Scientist: The starting design is a nanobody against TusB from Endozoicomonadaceae bacterium Pac_P3-11-1.

Target sequence: MNTLHIVNKPGSPLALCQRAILPDDGILFIEDGVYCIKENLDDMKNLTQEQSIYCLKTDCQARGIVTIHPHISVIDYDIFVTLSCQYDQVISWF

Starting nanobody: QVQLVESGGGSVQAGGSLRLSCAASGVTSNAAIMGWFRQAPGKQREFVAAIEVADGSTYYADSVKGRFTITRDNAKNTMYLQMDSLKPEDTAVYYCNALIQVSPRLYLNYWGQGTQVTVSS

Predicted starting complex, target first:
Amino acid sequence: MNTLHIVNKPGSPLALCQRAILPDDGILFIEDGVYCIKENLDDMKNLTQEQSIYCLKTDCQARGIVTIHPHISVIDYDIFVTLSCQYDQVISWF
Amino acid sequence: QVQLVESGGGSVQAGGSLRLSCAASGVTSNAAIMGWFRQAPGKQREFVAAIEVADGSTYYADSVKGRFTITRDNAKNTMYLQMDSLKPEDTAVYYCNALIQVSPRLYLNYWGQGTQVTVSS
């Protein structure tokens, strides 16, 4: 069973997600969660080998995030919709 | 209990049309996204079209844009896929899908059993 985890801000939502996330799960950063890509490098290193990592393009652009780790997939909203349907379940950490 | 039931599949000649239906029963007010995927023999399941329940926004795979139209009848809890200008490469089993919120943080994907679409040249 694969889960897509959605994180909308740094702090507790990311921390709770990290406790729950399993190998072969995905994690998608949206809204203020895109700051996790830039500010939580150690947490990102722990995630990059086992999980698919995504961030929403419009949220990154709105927040001036232009330098993104090459293992992170920057996706548009169309891909977010299709991605949500490709996992068994989705958990929102808001 | 959520059930999704597809109908409307069949065989048509290239250039023809089909309309697929997906009737949903159970927890329908909590659906966030409904859509269609398809799987040809020996290939991975691929996205076809989706509709957001709240505002009716629609999304299409590039291979079907301009030929397929997704709609939803809220009163009947039924989603439709109008497929026009069909091509042999559209041959696949078509699956209805719904992403449904089951608790404050959790959404589950539900799938129908599939309906066969065959397009001959």

How does it sit?

Colleague: The structures and binding changes here are all computed, not measured. Numbering runs sequentially along each chain, without an antibody scheme. The nanobody's Ile33 in CDR1, Glu52 and Tyr59 in CDR2, and framework Phe37 and Phe47 cover a target helix that includes Tyr77, Val81 and Cys85. CDR3 runs alongside the target strand from Gln89 to Trp93, pairing backbone to backbone. This design is the initial baseline.

Scientist: The binder's Ile33 rests against the target's Val81. Could I33V boost binding?

Colleague: No, predicted binding falls. Valine only grazes Val81. It is a carbon shorter than isoleucine, which probably leaves this hydrophobic contact loose.

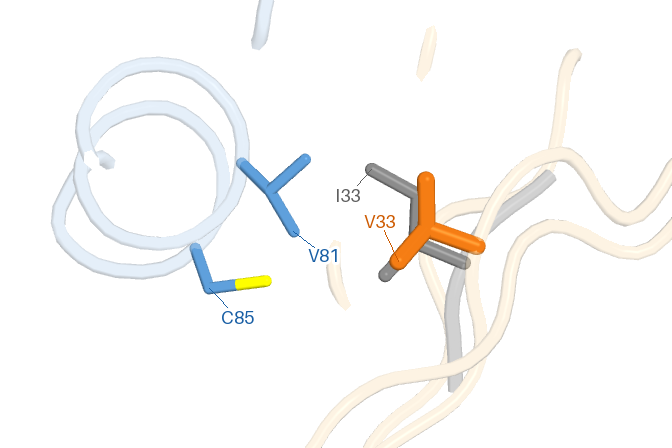
I33V near the target's Val81 and Cys85, with the old side chain in gray, the new one in orange and target residues in blue. Throughout, dashed lines are the polar contacts of just the one model drawn; the discussion ignores those that don't recur across predictions.

Scientist: What's the verdict on A50D/E52D/R105L? In CDR2, Ala50 brushes the target's Val81, and Glu52 lies against Tyr77 and hydrogen-bonds to it. In CDR3, Arg105 pairs with the backbone of Ser92 and touches Trp93.

Colleague: Unfavorable: predicted binding is far weaker, and no reliable bound arrangement emerges. Putting aspartate's charge beside the nonpolar Val81 could be costly, but the three mutations can't be separated.

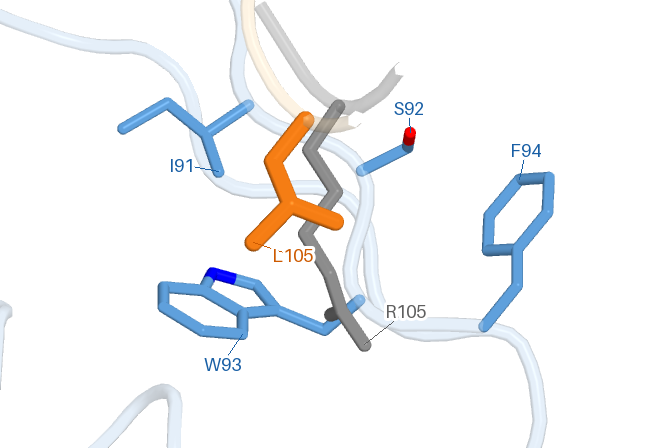
R105L with the target's Ile91, Ser92, Trp93 and Phe94.

Scientist: Does E52D/Y59F/L99M bind more strongly than the baseline? Glu52 bonds to the target's Tyr77, Tyr59 spans Tyr77, Asp78 and Val81, and Leu99 in CDR3 meets Val90.

Colleague: No, computed binding weakens greatly, and the mutant's placement is uncertain. Each swap looks conservative, yet together they shorten an acid, remove a hydroxyl and reshape a hydrophobic side chain. Both triple mutants contain E52D, though that doesn't establish it as the cause.

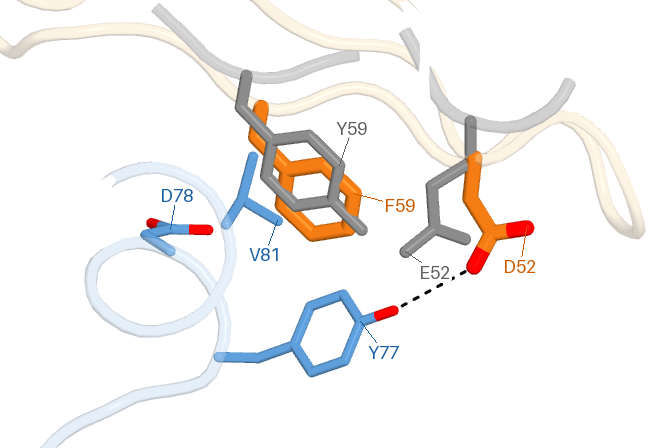
Y59F and E52D with the target's Tyr77, Asp78 and Val81.

Scientist: Back at Ile33, against the target's Val81, could I33T improve binding?

Colleague: No, the predicted drop is large, with no dependable docked position. Threonine is about valine's size but carries a hydroxyl, so it likely adds unwelcome polarity to the lost reach.

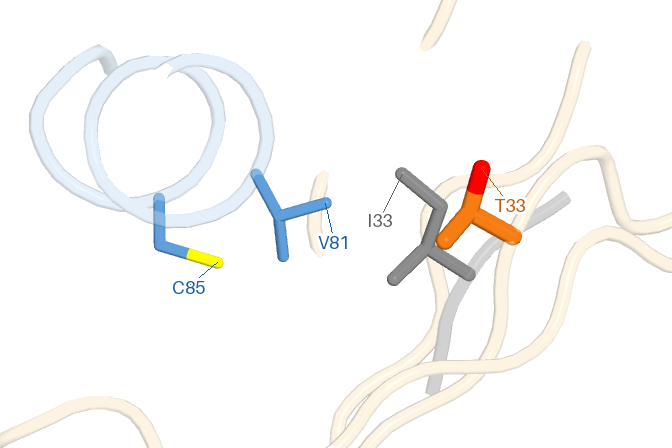
I33T with the target's Val81 and Cys85.

Scientist: Tyr59 covers the target's Tyr77, Asp78 and Val81. What's the verdict on Y59E?

Colleague: Unfavorable: much weaker predicted binding, and the complex can't be placed with confidence. Glutamate would bring a negative charge near Asp78 while removing nonpolar cover from Val81. Both plausibly hurt.

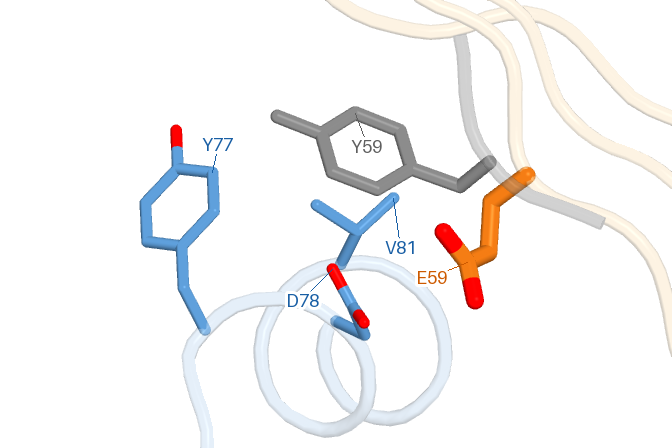
Y59E with the target's Tyr77, Asp78 and Val81.

Scientist: Does Y59T, replacing the same ring over those helix residues, beat the baseline?

Colleague: No, modelled binding weakens, though less than with glutamate. Threonine still touches the target's Asp78 but loses Tyr77 and Val81. A small, partly polar side chain seems to cover too little of the helix.

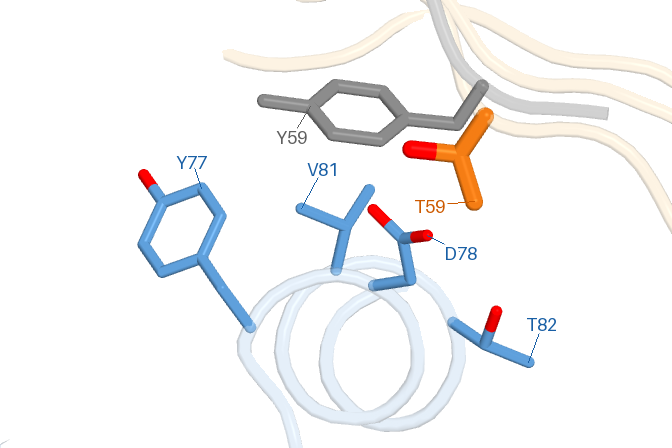
Y59T with the target's Tyr77, Asp78, Val81 and Thr82.

Scientist: The binder's Leu99 sits against Val90 on the target strand. Could L99T strengthen binding?

Colleague: No, binding is predicted to fall sharply, and the way the chains meet becomes unclear. Leucine against valine keeps water off both side chains, which the shorter, more polar threonine probably can't do.

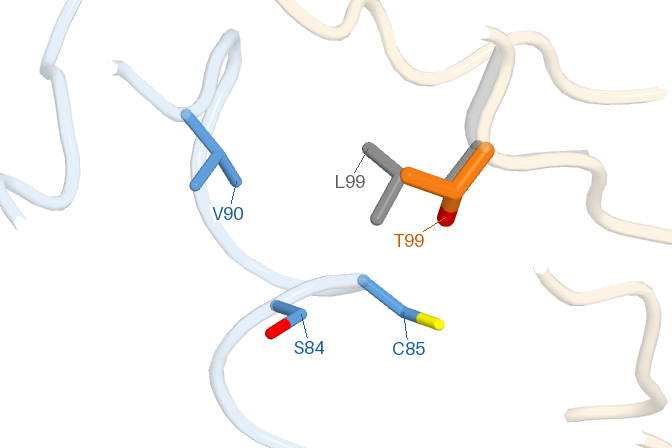
L99T with the target's Ser84, Cys85 and Val90.

Scientist: Asn109 in CDR3 hydrogen-bonds to the backbone of the target's Ser84 and Tyr87, touches Cys85, and pairs its own backbone with Asp88. What's the verdict on N109Y?

Colleague: Unfavorable: a large predicted loss, without a trustworthy bound structure. Asparagine's compact amide suits the backbone groups exposed where a helix turns into a loop. A bulky ring is unlikely to reproduce those bonds.

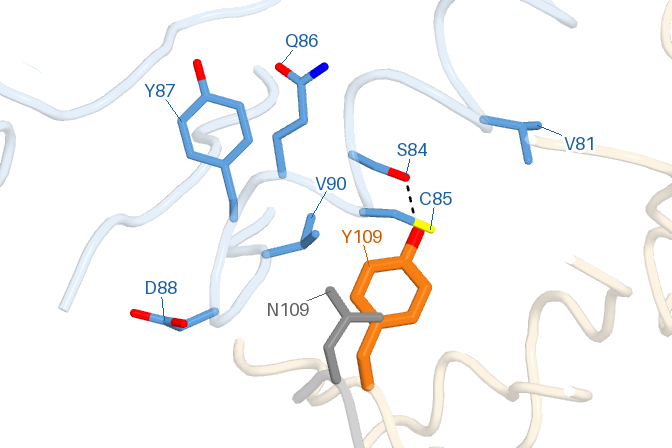
N109Y with the target's Val81, Ser84, Cys85, Tyr87 and Asp88.

Scientist: Does N109K, replacing that same backbone-binding asparagine, give stronger binding?

Colleague: No, predicted binding weakens. Lysine bonds to the backbone of the target's Cys85, Gln86 and Tyr87, and lies against Cys85, Tyr87 and Asp88. However, the Ser84 bond and the backbone pairing with Asp88 disappear. The original geometry appears to matter more than simply having hydrogen bonds.

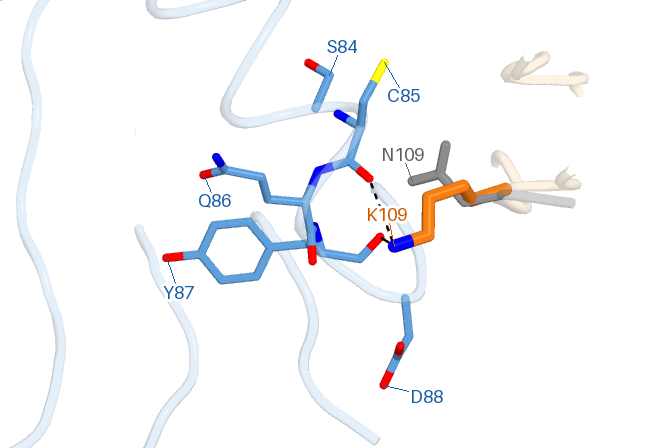
N109K with the target's Ser84, Cys85, Gln86, Tyr87 and Asp88.

Scientist: Ala54 in CDR2 has no lasting contact with the target. Could A54R boost binding?

Colleague: Yes, predicted binding improves, and this mutant becomes the baseline. Arginine makes no lasting contact either, so the contacts don't explain the gain. Longer-range attraction to the target's acidic residues is only a possibility.

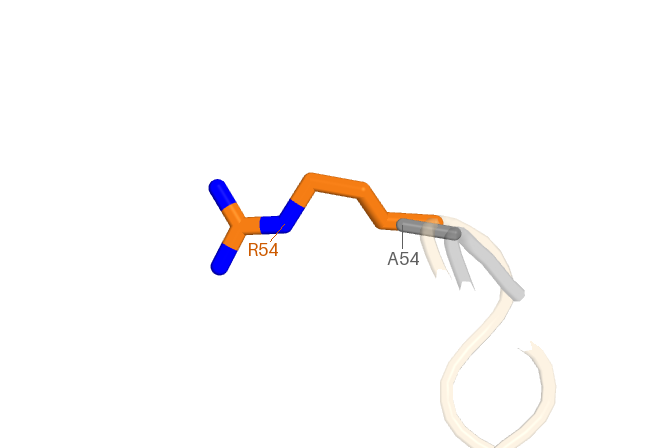
A54R, with no target residue close enough to be drawn.

Scientist: What's the verdict on E52F/L108H/N109Y? Glu52 bonds to the target's Tyr77, Leu108 in CDR3 leans on Gln89, and Asn109 holds the backbone at the helix's end.

Colleague: Unfavorable: weaker computed binding. Phe52 meets the target's Tyr77, Phe80 and Val81, His108 bonds to Gln89, and Tyr109 bonds to Ser84 and touches Cys85. The fit shifts too: the binder's Ile33 moves from Val81 to Phe80, Tyr59 loses Val81, and Phe47 and Ala50 settle against it. Losing Asn109's backbone bonds may outweigh the additions, consistent with N109Y alone, but the other mutations' effects remain unknown.

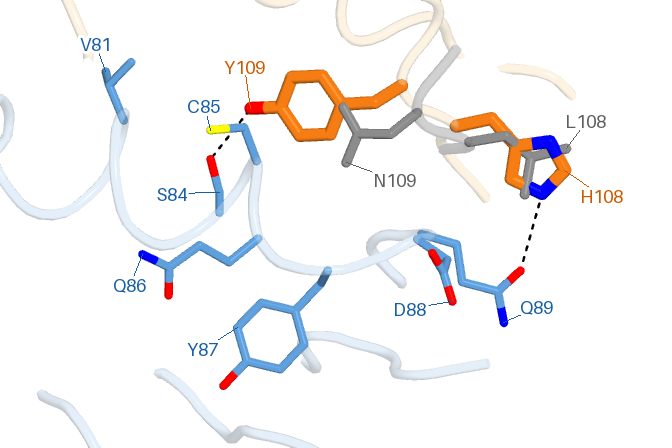
N109Y and L108H with the target's Ser84, Cys85, Tyr87, Asp88 and Gln89.

Scientist: Pro104 in CDR3 only skims the target's Ser92. Does P104E bind more strongly than the baseline?

Colleague: Yes, stronger binding is predicted, so P104E joins A54R in the baseline. Glutamate is just as marginal a contact for Ser92, leaving the gain unexplained. Removing proline's rigid ring might help the neighboring stretch of CDR3 align with the target strand.

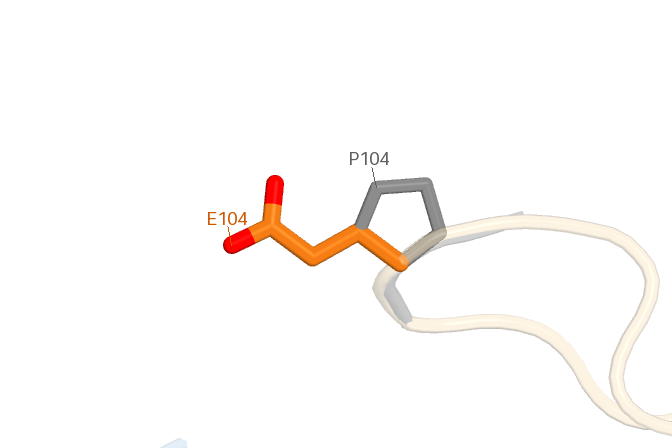
P104E, with no target residue near enough to appear.

Scientist: Asn97, at the base of CDR3, touches the target's Cys85. Could N97E improve binding?

Colleague: No, predicted binding drops steeply. Glutamate still touches Cys85, and the binder's Asn109 even gains a bond to that residue's backbone. The likely cost is burying a negative charge beside a largely nonpolar side chain.

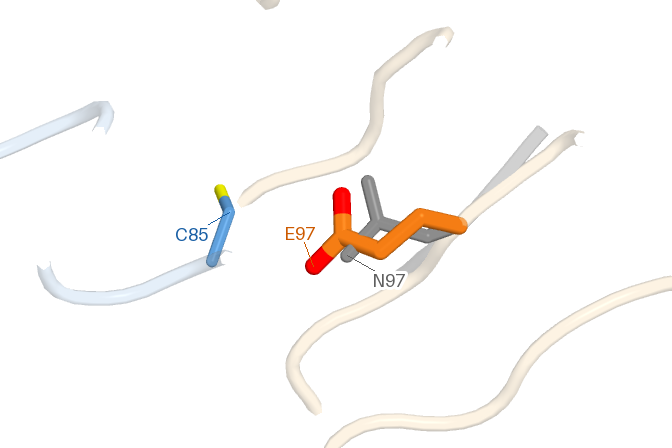
N97E with the target's Cys85.

Scientist: What's the verdict on E52V/Y59V/L108R? Glu52 bonds to the target's Tyr77, Tyr59 covers Tyr77, Asp78 and Val81, and Leu108 rests on Gln89.

Colleague: Favorable: stronger predicted binding, and all three enter the baseline. Val52 meets the target's Val81, Val59 touches Asp78 and Val81, and Arg108 hydrogen-bonds to Gln89. Positions 52 and 59 both give up Tyr77. Nonpolar groups around Val81 and a polar partner for Gln89 make chemical sense, though no single mutation can take the credit.

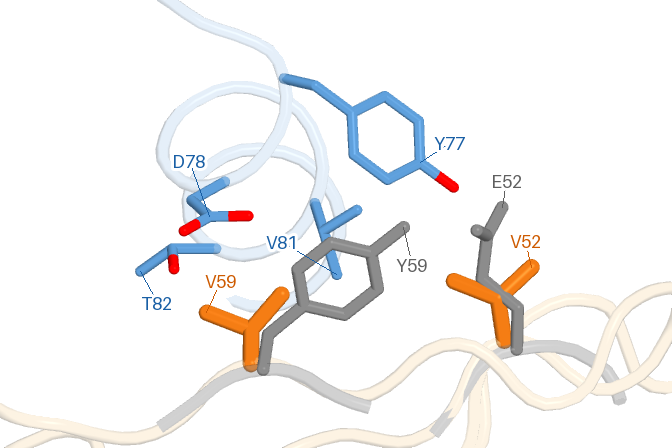
Y59V and E52V with the target's Tyr77, Asp78, Val81 and Thr82.

Scientist: Val59 now sits against the target's Asp78 and Val81. Does V59S bring stronger binding?

Colleague: No, modelled binding weakens. Serine hardly reaches either residue. As with threonine and glutamate, this suggests that position 59 needs enough nonpolar surface to cover Val81.

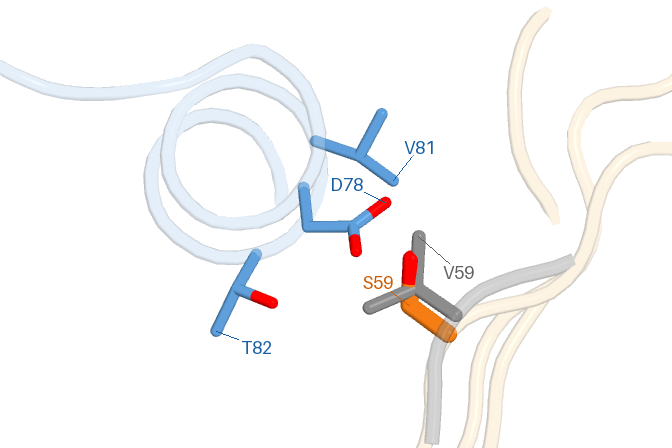
V59S with the target's Asp78, Val81 and Thr82.

Scientist: In this baseline, Asn97 only brushes the target's Cys85. Could N97V boost binding?

Colleague: No, predicted binding stays about level, so asparagine remains. Valine makes fuller contact with Cys85 without a clear benefit. Set beside N97E, this suggests the position tolerates compact neutral residues much better than a longer, charged one.

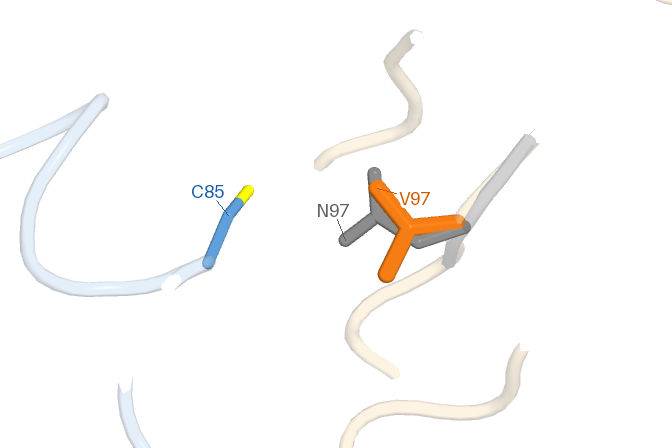
N97V with the target's Cys85.

Scientist: What's the verdict on I33M/D55E/Y107V? Ile33 contacts the target's Val81 and Cys85, Asp55 in CDR2 grazes Tyr77, and Tyr107 in CDR3 pairs with the backbone of Val90.

Colleague: Unfavorable: far weaker predicted binding. Met33 keeps Val81 but trades Cys85 for Ser84, Glu55 bonds to Tyr77, and Val107 retains the backbone pairing. Nearby, the binder's Leu99 leaves Val90 for Ser84 and Cys85. Asn109 loses its Ser84 bond and its packing against Cys85, bonding to the Cys85 backbone instead. Disturbing these two residues may explain the loss, but it can't be traced to one mutation.

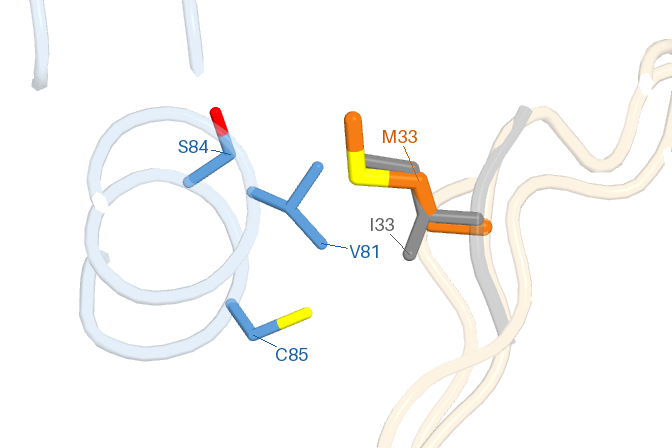
I33M with the target's Val81, Ser84 and Cys85.

Scientist: Which design comes out best overall?

Colleague: The one carrying E52V/A54R/Y59V/P104E/L108R. It is predicted to bind far more strongly than the starting design, with a confidently modelled interface.

Final sequence: QVQLVESGGGSVQAGGSLRLSCAASGVTSNAAIMGWFRQAPGKQREFVAAIVVRDGSTVYADSVKGRFTITRDNAKNTMYLQMDSLKPEDTAVYYCNALIQVSERLYRNYWGQGTQVTVSS

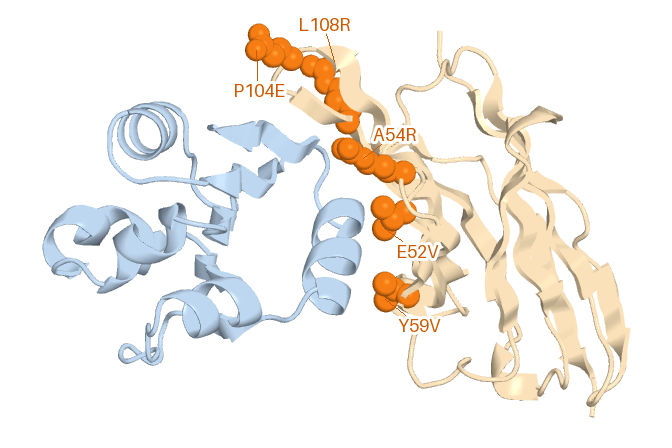
The final complex, with the target in pale blue, the binder in pale orange and side chains that differ from the start as orange spheres.

Scientist: So what does this target want from a binder?

Colleague: The predictions favor hydrophobic cover on its helix. The binder's Ile33, Val52 and Val59 surround Val81, with Phe47 against Thr82 and Phe37 against Cys85 and Gln86. Along the target strand, they favor backbone pairing through Arg105 and Tyr107, Leu99 against Val90, and Leu106 against Gln89 and Ile91. Between helix and strand, Asn109's compact amide is preferred for gripping the target backbone.

Arg108 offers Gln89 a hydrogen bond, though its benefit, like Val52's and Val59's, is seen only in combination. Arg54 and Glu104 are favored for reasons the contacts don't reveal. The predictions argue against shorter or polar residues at 33 and 99, small polar or acidic ones at 59, a buried acid at 97, and long or bulky replacements at 109.